# Side-chain swaps in a nanobody against a bacterial zinc-binding protein

A histidine, in a loop leading into a short strand, marked the middle of the site studied on this bacterial zinc-binding protein. Acidic residues and a patch of hydrophobic and basic side chains lay around it. The binder was a 125-residue nanobody, numbered sequentially along its chain. All structures and binding outcomes came from prediction, and none was measured.

Target sequence: MESSCTSGSKVLLYSCSGAANTGYLADQIARKLFADGVGKMTCLAAVGAGNSGYIEAARTADLAVVIDGCPVSCGEQIMDKLGIRHVHVSTTDFGIEKSKTAITAEVIDNVTEKVRTLICEKLKPVE

Starting nanobody: QVQLVESGGGLVQAGGSLRLSCAASGRTFSIYDMGWFRQAPGKEREFVAAISHTGGRTYYADSVKGRFTISRDNAKNTVYLQMNSLKPEDTAVYYCAAALYSTIGRFLPEGYDYWGQGTQVTVSS

Predicted starting complex, target first:
């Protein structure tokens, strides 16, 4: 189950899902990455609410991965206001159109693989 | 390690346009958030524009909004700054910068890990 690229790294996964198809996809990507052993899904709302334990976990993770479900980018805004460095994607960056694209298992798998590849690239040593 | 080389600078009359390019080499360009900064003589390096690694998010300093456009072409490993309606106060050395992580520091030089050597833009009255 454990991915070799994230072995020994603390990767935290945050999804900012709304009611839209793009928000549903953000949630599903985070859950699949968690199920696949790429990282641990945790509570974005607790970070946004100012919970100090959740904020500190985000600051000390090797990667804090934020998956937003729309261009409003609430997850990015939360992390920015708290000065937390992160890796950011929006589901709309992958050609998913709000209110149009059907969120099938194939779509979830395809976009999850792209995010997994990004995570792995971010963890590679510089040099 | 990523290496950045700016080009497209020069002398231009006020009201004119220039397009700056920043060519990246080395590690995968498509994972980096990119920014443009500028530094006039005797001033601190200041934020101009930034673009997320996917191109889906762009940010601009208030002084350039509506006049400058940042874009990227990940297939060509290049980020661009289209500068229209140039003013003498836009005169500066323009720097391209790359960051591995997203932070509020995207608006500050300290938020970037790699820097180009700069290209001079001079806007005459």
């Amino acid at each position: 189950m454990e991915s070799s690229c994230t072995s020994g790294s603390k990767v935290l996964l945050y999804s900012c899902s709304g009611a839209a198809n793009t928000g549903y996809l953000a949630d599903q990507i985070a859950r699949k990455l968690f199920a696949d052993g790429v990282g641990k899904m945790t509570c974005l709302a607790a970070v946004g609410a100012g919970n100090s334990g959740y904020i500190e976990a985000a600051r000390t993770a090797d990667l804090a991965v934020v998956i937003d479900g729309c261009p409003v980018s609430c997850g990015e805004q939360i992390m920015d206001k708290l000065g937390i460095r992160h890796v950011h994607v929006s589901t709309t960056d992958f050609g998913i159109e709000k209110s149009k694209t059907a969120i099938t298992a194939e779509v979830i798998d395809n976009v999850t693989e792209k995010v997994r590849t990004l995570i792995c690239e971010k963890l590679k040593p510089v040099e | 390690q990523v290496q950045l080389v700016e080009s497209g600078g020069g002398l231009v009359q006020a009201g004119g346009s220039l397009r700056l390019s920043c060519a990246a080499s080395g590690r995968t360009f498509s994972i980096y958030d990119m920014g443009w900064f500028r530094q006039a003589p005797g001033k601190e390096r200041e934020f101009v524009a930034a673009i997320s690694h996917t191109g889906g998010r762009t940010y601009y300093a208030d002084s350039v909004k509506g006049r400058f456009t940042i874009s990227r072409d990940n297939a060509k490993n290049t980020v661009y700054l289209q500068m229209n309606s140039l003013k003498p106060e836009d005169t500066a050395v323009y720097y391209c910068a790359a960051a591995l992580y997203s932070t509020i520091g995207r608006f500050l030089p300290e938020g970037y890990d790699y820097w180009g050597q700069g290209t001079q833009v001079t806007v005459s009255s």

In the starting model, the binder's CDR3 ran along target Arg85, His86 and Val87 and reached the acidic pair Glu76 and Asp80. CDR2 met target Glu76, His88, Asp93 and Leu118, while CDR1 lay against the helix carrying Leu118, Glu121 and Lys122. Each mutant was built on the best design so far, called the baseline, and compared with it.

## 1. S52N

The S52N mutant was predicted to bind the target less tightly than the baseline. Binder Ser52, in CDR2, had made no steady contact with the target, and with the larger asparagine the complex could not be modeled reliably. The contacts offered no explanation, and serine was retained.

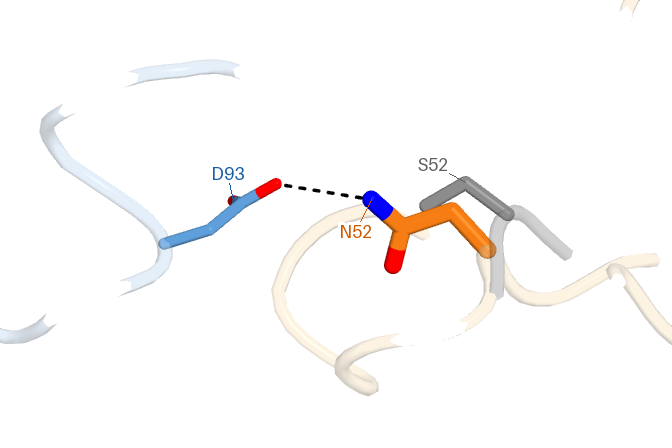
The S52N swap near target Asp93, with the old side chain in gray, the new one in orange and target residues in blue. Only one of the repeated predictions is pictured each time, with dashes for its possible hydrogen bonds; the text follows the consensus of the predictions, so the two can differ.

## 2. I31M, S102H, T103E and R106N

With I31M, S102H, T103E and R106N together, predicted affinity decreased sharply. Binder Ile31 had rested on target Leu118 and Glu121, Ser102 had paired backbone to backbone with target His86, and Thr103 had leaned on target Arg85. Binder Arg106 had formed salt bridges with target Glu76 and Asp80, which a neutral asparagine cannot do. No trustworthy pose emerged, no single swap could be blamed, and the set was dropped.

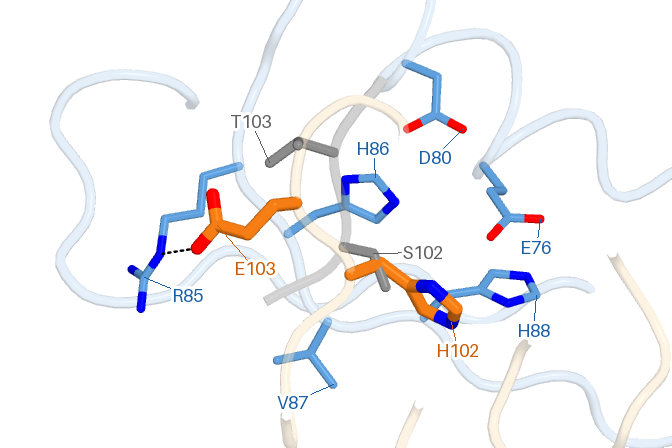
S102H and T103E, shown with target Glu76, Asp80, Arg85, His86, Val87 and His88.

## 3. H53W, I104R, F107Y and P109A

When introduced into the binder, H53W, I104R, F107Y and P109A impaired predicted binding. In CDR2, Trp53 kept the histidine's hydrogen bond to the backbone of target His88 and its contact with Leu118, and also reached Phe94. In CDR3, Arg104 met target Asp80 as isoleucine had, while positions 107 and 109 made no steady contact before or after.

Elsewhere, binder Arg27 lost its bond to the target Lys124 backbone, and binder Tyr59 and Arg106 let go of target Glu76 and Asp80, respectively. Replacing a rigid proline may have loosened CDR3, but this was not tested alone. The baseline stood.

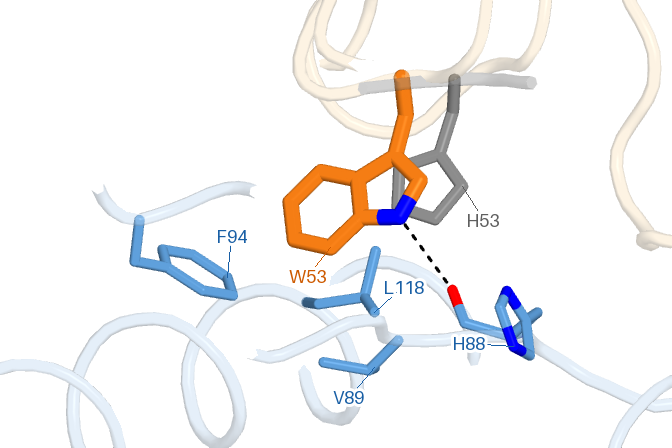
H53W, shown with target His88, Val89, Phe94 and Leu118.

## 4. R27D, T54N, L100D and S102R

When R27D, T54N, L100D and S102R were modeled, the complex was strongly destabilized and its arrangement became uncertain. Binder Arg27 had hydrogen-bonded to the backbone of target Glu121 and Lys124, a role suited to a donor and not to aspartate. Binder Thr54 had bonded to target Asp93, Leu100 had lain against target Lys122, and Ser102 had sat close to target His86. Reversed charge, lost hydrophobic surface or added bulk could each have contributed. None of the swaps was kept.

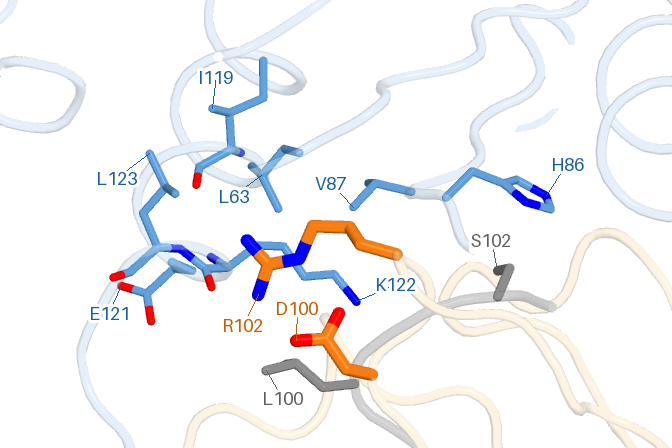
S102R and L100D laid onto the baseline's pose, with target Leu63, His86, Val87, Glu121 and Lys122 among the residues drawn.

## 5. T103F

Predicted affinity for the T103F mutant went down steeply. Binder Thr103 had nestled against target Arg85, and the phenylalanine version gave no dependable pose. The ring may have been hard to accommodate in CDR3 as the loop then stood. Threonine stayed.

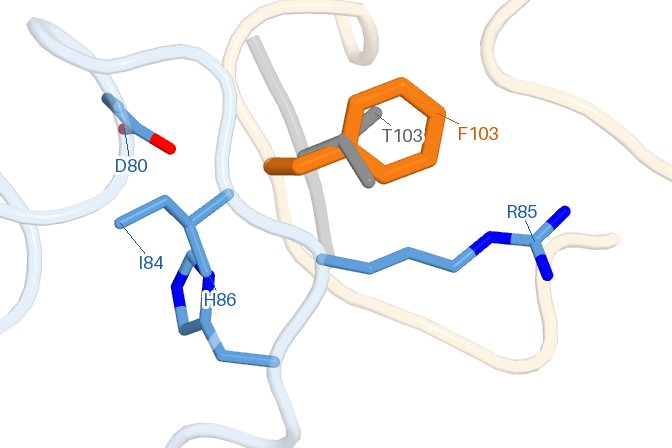
T103F, shown with target Asp80, Ile84, Arg85 and His86.

## 6. H53W

The H53W mutant was expected to bind far less tightly than the baseline. Binder His53 had touched target Leu118 and bonded to the His88 backbone, whereas tryptophan alone left the binder without a convincing placement. Tryptophan had fitted here in mutant 3, so its effect seemed to depend on the accompanying residues. The swap was not carried forward.

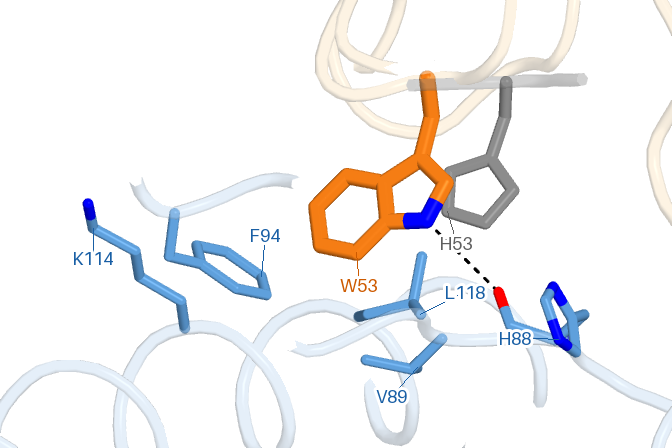
H53W, shown with target His88, Val89, Phe94, Lys114 and Leu118.

## 7. L100E

With L100E, computed affinity decreased greatly. Binder Leu100 had covered the side chain of target Lys122 and hydrogen-bonded to that residue through its own backbone. Glutamate might seem a natural partner for lysine, but no reliable complex was obtained. This suggested that the lysine was more useful as a hydrocarbon surface than as a charge, and leucine remained.

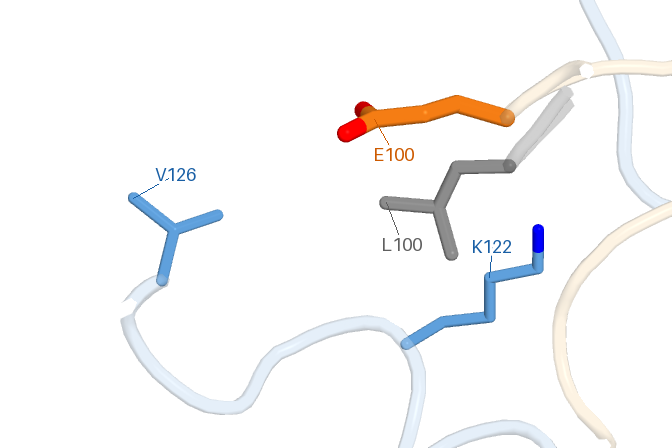
L100E, shown with target Lys122 and Val126.

## 8. H53W, L100F, Y101M and I104R

Introduced together, H53W, L100F, Y101M and I104R improved predicted binding. Binder Trp53 gave up the bond to target His88 but spanned Phe94 and Leu118. Binder Phe100 preserved leucine's contacts with target Lys122. The flexible Met101 covered target Leu63, Arg85 and Val87, as tyrosine had, and added His86. Binder Arg104 shifted from target Asp80 to Gly83.

Binder Ser52 and Thr54 gained hydrogen bonds to target Asp93, while Arg57 and Tyr59 released target Glu76 and Arg106 released Asp80. Better hydrophobic fit plausibly outweighed these losses, although the credit belonged to the set as a whole. This mutant became the baseline.

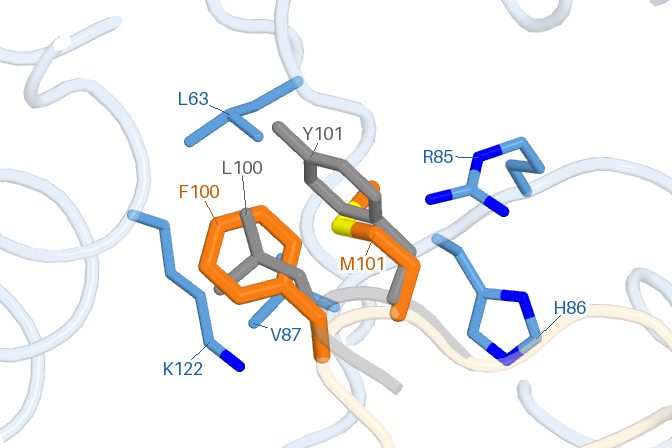
Y101M and L100F, shown with target Leu63, Arg85, His86, Val87 and Lys122.

## 9. R106G

When R106G was modeled, the complex was destabilized. Binder Arg106 had formed a salt bridge with target Glu76, and glycine made no steady contact. Binder Arg57 took over that pairing, but Ser52 lost its bond to target Asp93. The substitute salt bridge apparently did not compensate, and glycine may also have made the loop more mobile. Arginine was retained.

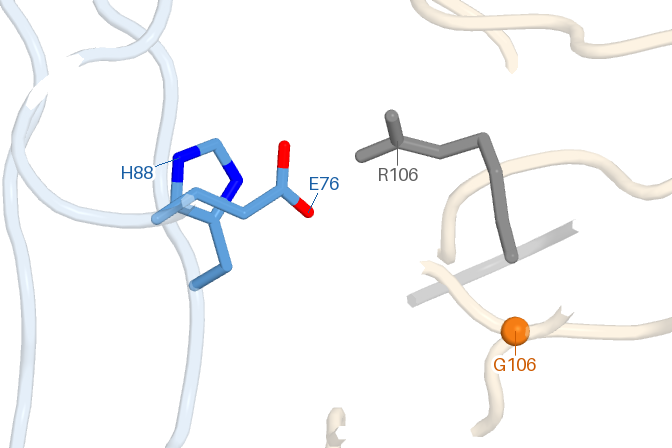
R106G, shown with target Glu76 and His88.

## 10. Y32F, F100E, M101Y and L108Y

Predicted affinity for the mutant carrying Y32F, F100E, M101Y and L108Y went down. Binder positions 32 and 108 had no steady target contact in either form. Glu100 kept the backbone bond to target Lys122 but no longer packed against it, consistent with the inference from mutant 7. Tyr101 lost methionine's contact with target His86, and binder Arg27 withdrew from target Lys124. The individual costs could not be separated, and the baseline was unchanged.

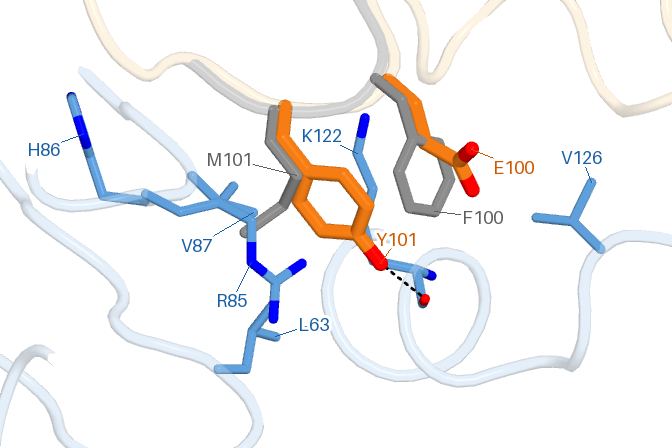
M101Y and F100E, shown with target Leu63, Arg85, His86, Val87, Lys122 and Val126.

## 11. T103F

This time, the T103F mutant was predicted to bind more tightly than the baseline. Binder Phe103 lay against target Gly83 and Arg85, just as threonine did in this background, so no new partner accounted for the gain. A broad ring may have covered that surface more fully. The contrast with mutant 5 suggested that the swaps adopted in mutant 8 had made room for it. T103F joined the baseline.

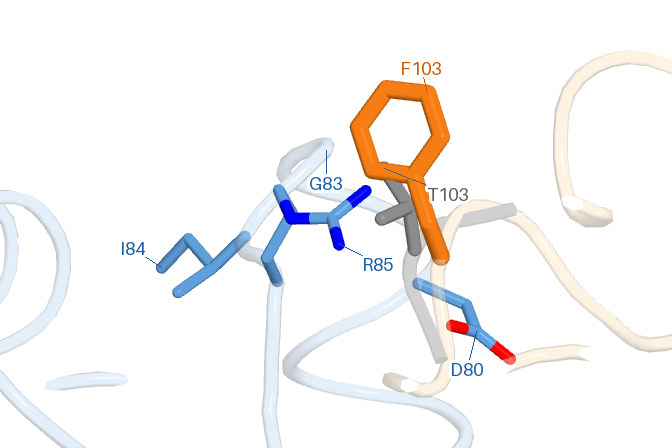
T103F, shown with target Asp80, Gly83, Ile84 and Arg85.

## 12. M101Y

With M101Y alone, predicted affinity decreased. Binder Met101 had touched target Leu63, Arg85, His86 and Val87, whereas tyrosine reached only Arg85 and His86. Binder Ser52 also lost its bond to target Asp93. Here and in mutant 10, the rigid ring covered less of the patch, so a pliable side chain probably suited it better. Methionine stayed.

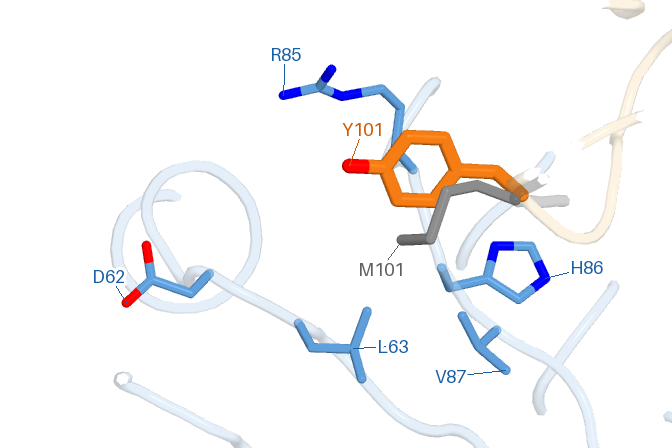
M101Y, shown with target Asp62, Leu63, Arg85, His86 and Val87.

## 13. G56A

When introduced into CDR2, G56A had essentially no effect on predicted binding. Binder Gly56 had only grazed target Thr92 and Asp93, and alanine settled against Asp93. A methyl group beside a charged side chain presumably offered little, and glycine was kept.

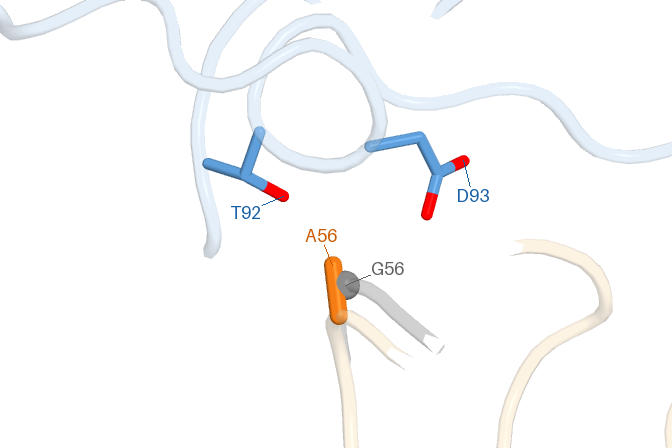
G56A, shown with target Thr92 and Asp93.

## 14. S52N

When S52N was modeled on this baseline, the complex was stabilized. Binder Asn52 hydrogen-bonded to target Asp93, as serine had. Nearby, binder Trp53 regained the bond to the target His88 backbone, and Arg57 traded a bond to target His88 for one to the Pro71 backbone. The longer amide may have let CDR2 settle more favorably. Unlike in mutant 1, position 52 was already engaged with Asp93, which could explain the different outcome. S52N was carried forward.

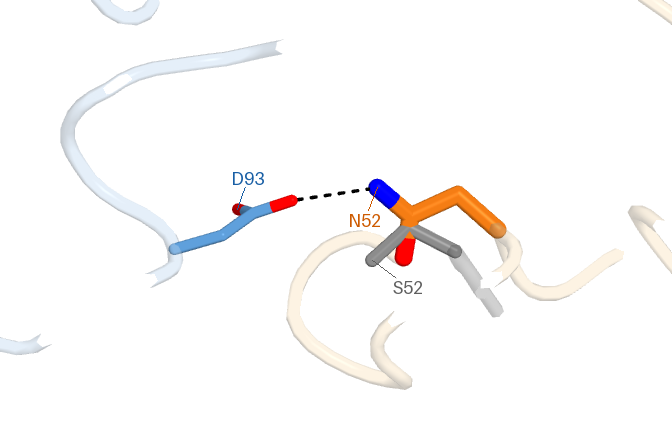
S52N, shown with target Asp93.

## 15. R27K, R57H, Y59L and F103L

Predicted affinity for the mutant combining R27K, R57H, Y59L and F103L went down sharply. Binder Lys27 held the target Lys124 backbone but lost Glu121, which arginine's wider guanidinium group had also reached. Binder His57 left target Pro71 and Ser73 for Ser90 and Asp93, and Leu59 lacked tyrosine's faint contact with target Glu76. Binder Leu103 kept target Gly83 and Arg85 and added Ile84.

Binder Asp113 gained a salt bridge with target Arg85, but Glu110 lost its backbone bond to that residue and Arg104 left target Gly83. No swap could be singled out, and the set was discarded.

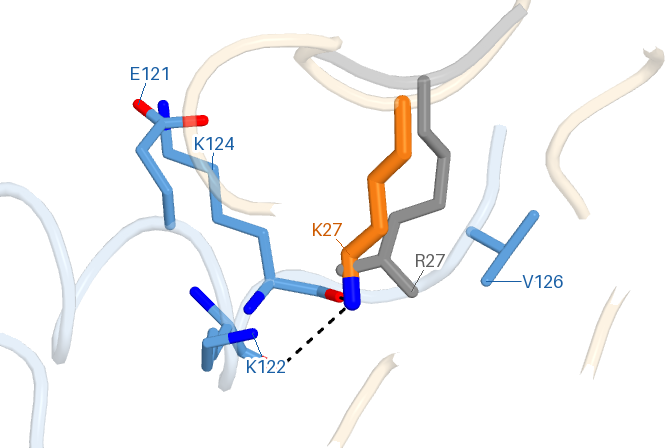
R27K, shown with target Glu121, Lys122, Lys124 and Val126.

## Final design and preferences of the site

The best design was mutant 14, carrying S52N, H53W, L100F, Y101M, T103F and I104R. It was predicted to bind far better than the starting nanobody, with a confidently modeled interface.

Final nanobody: QVQLVESGGGLVQAGGSLRLSCAASGRTFSIYDMGWFRQAPGKEREFVAAINWTGGRTYYADSVKGRFTISRDNAKNTVYLQMNSLKPEDTAVYYCAAAFMSFRGRFLPEGYDYWGQGTQVTVSS

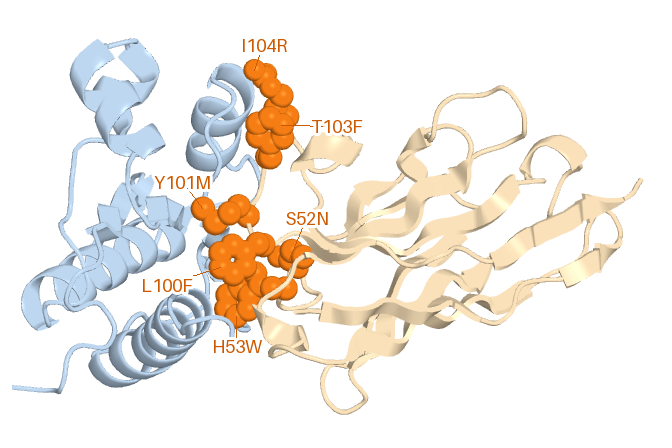
The whole final complex, with the target in pale blue, the binder in pale orange and side chains that differ from the start as orange spheres.

The predictions favored a CDR3 that paired with the backbone of target His86 through a small Ser102, flanked by hydrophobic side chains. These were Phe100 on target Lys122, a flexible Met101 over target Leu63 and Val87, and Phe103 on target Gly83 and Arg85. Binder Trp53 and Ile31 supplied further packing around target Leu118. At the edges, the favored design used hydrogen-bond donors and positive charge: binder Asn52 and Thr54 at target Asp93, Arg106 at target Glu76, and Arg27, Arg57 and Arg104 at target backbone groups.

The predictions disfavored an acidic residue at binder position 100, a return to tyrosine at 101 and removal of the arginine at 106. Bulkier residues at 102 and replacements of Arg27 also fared poorly, though only in combination with other swaps. Asn52, Trp53 and Phe103 each lowered predicted affinity when placed alone in the starting design, so they were favored only alongside the other retained swaps.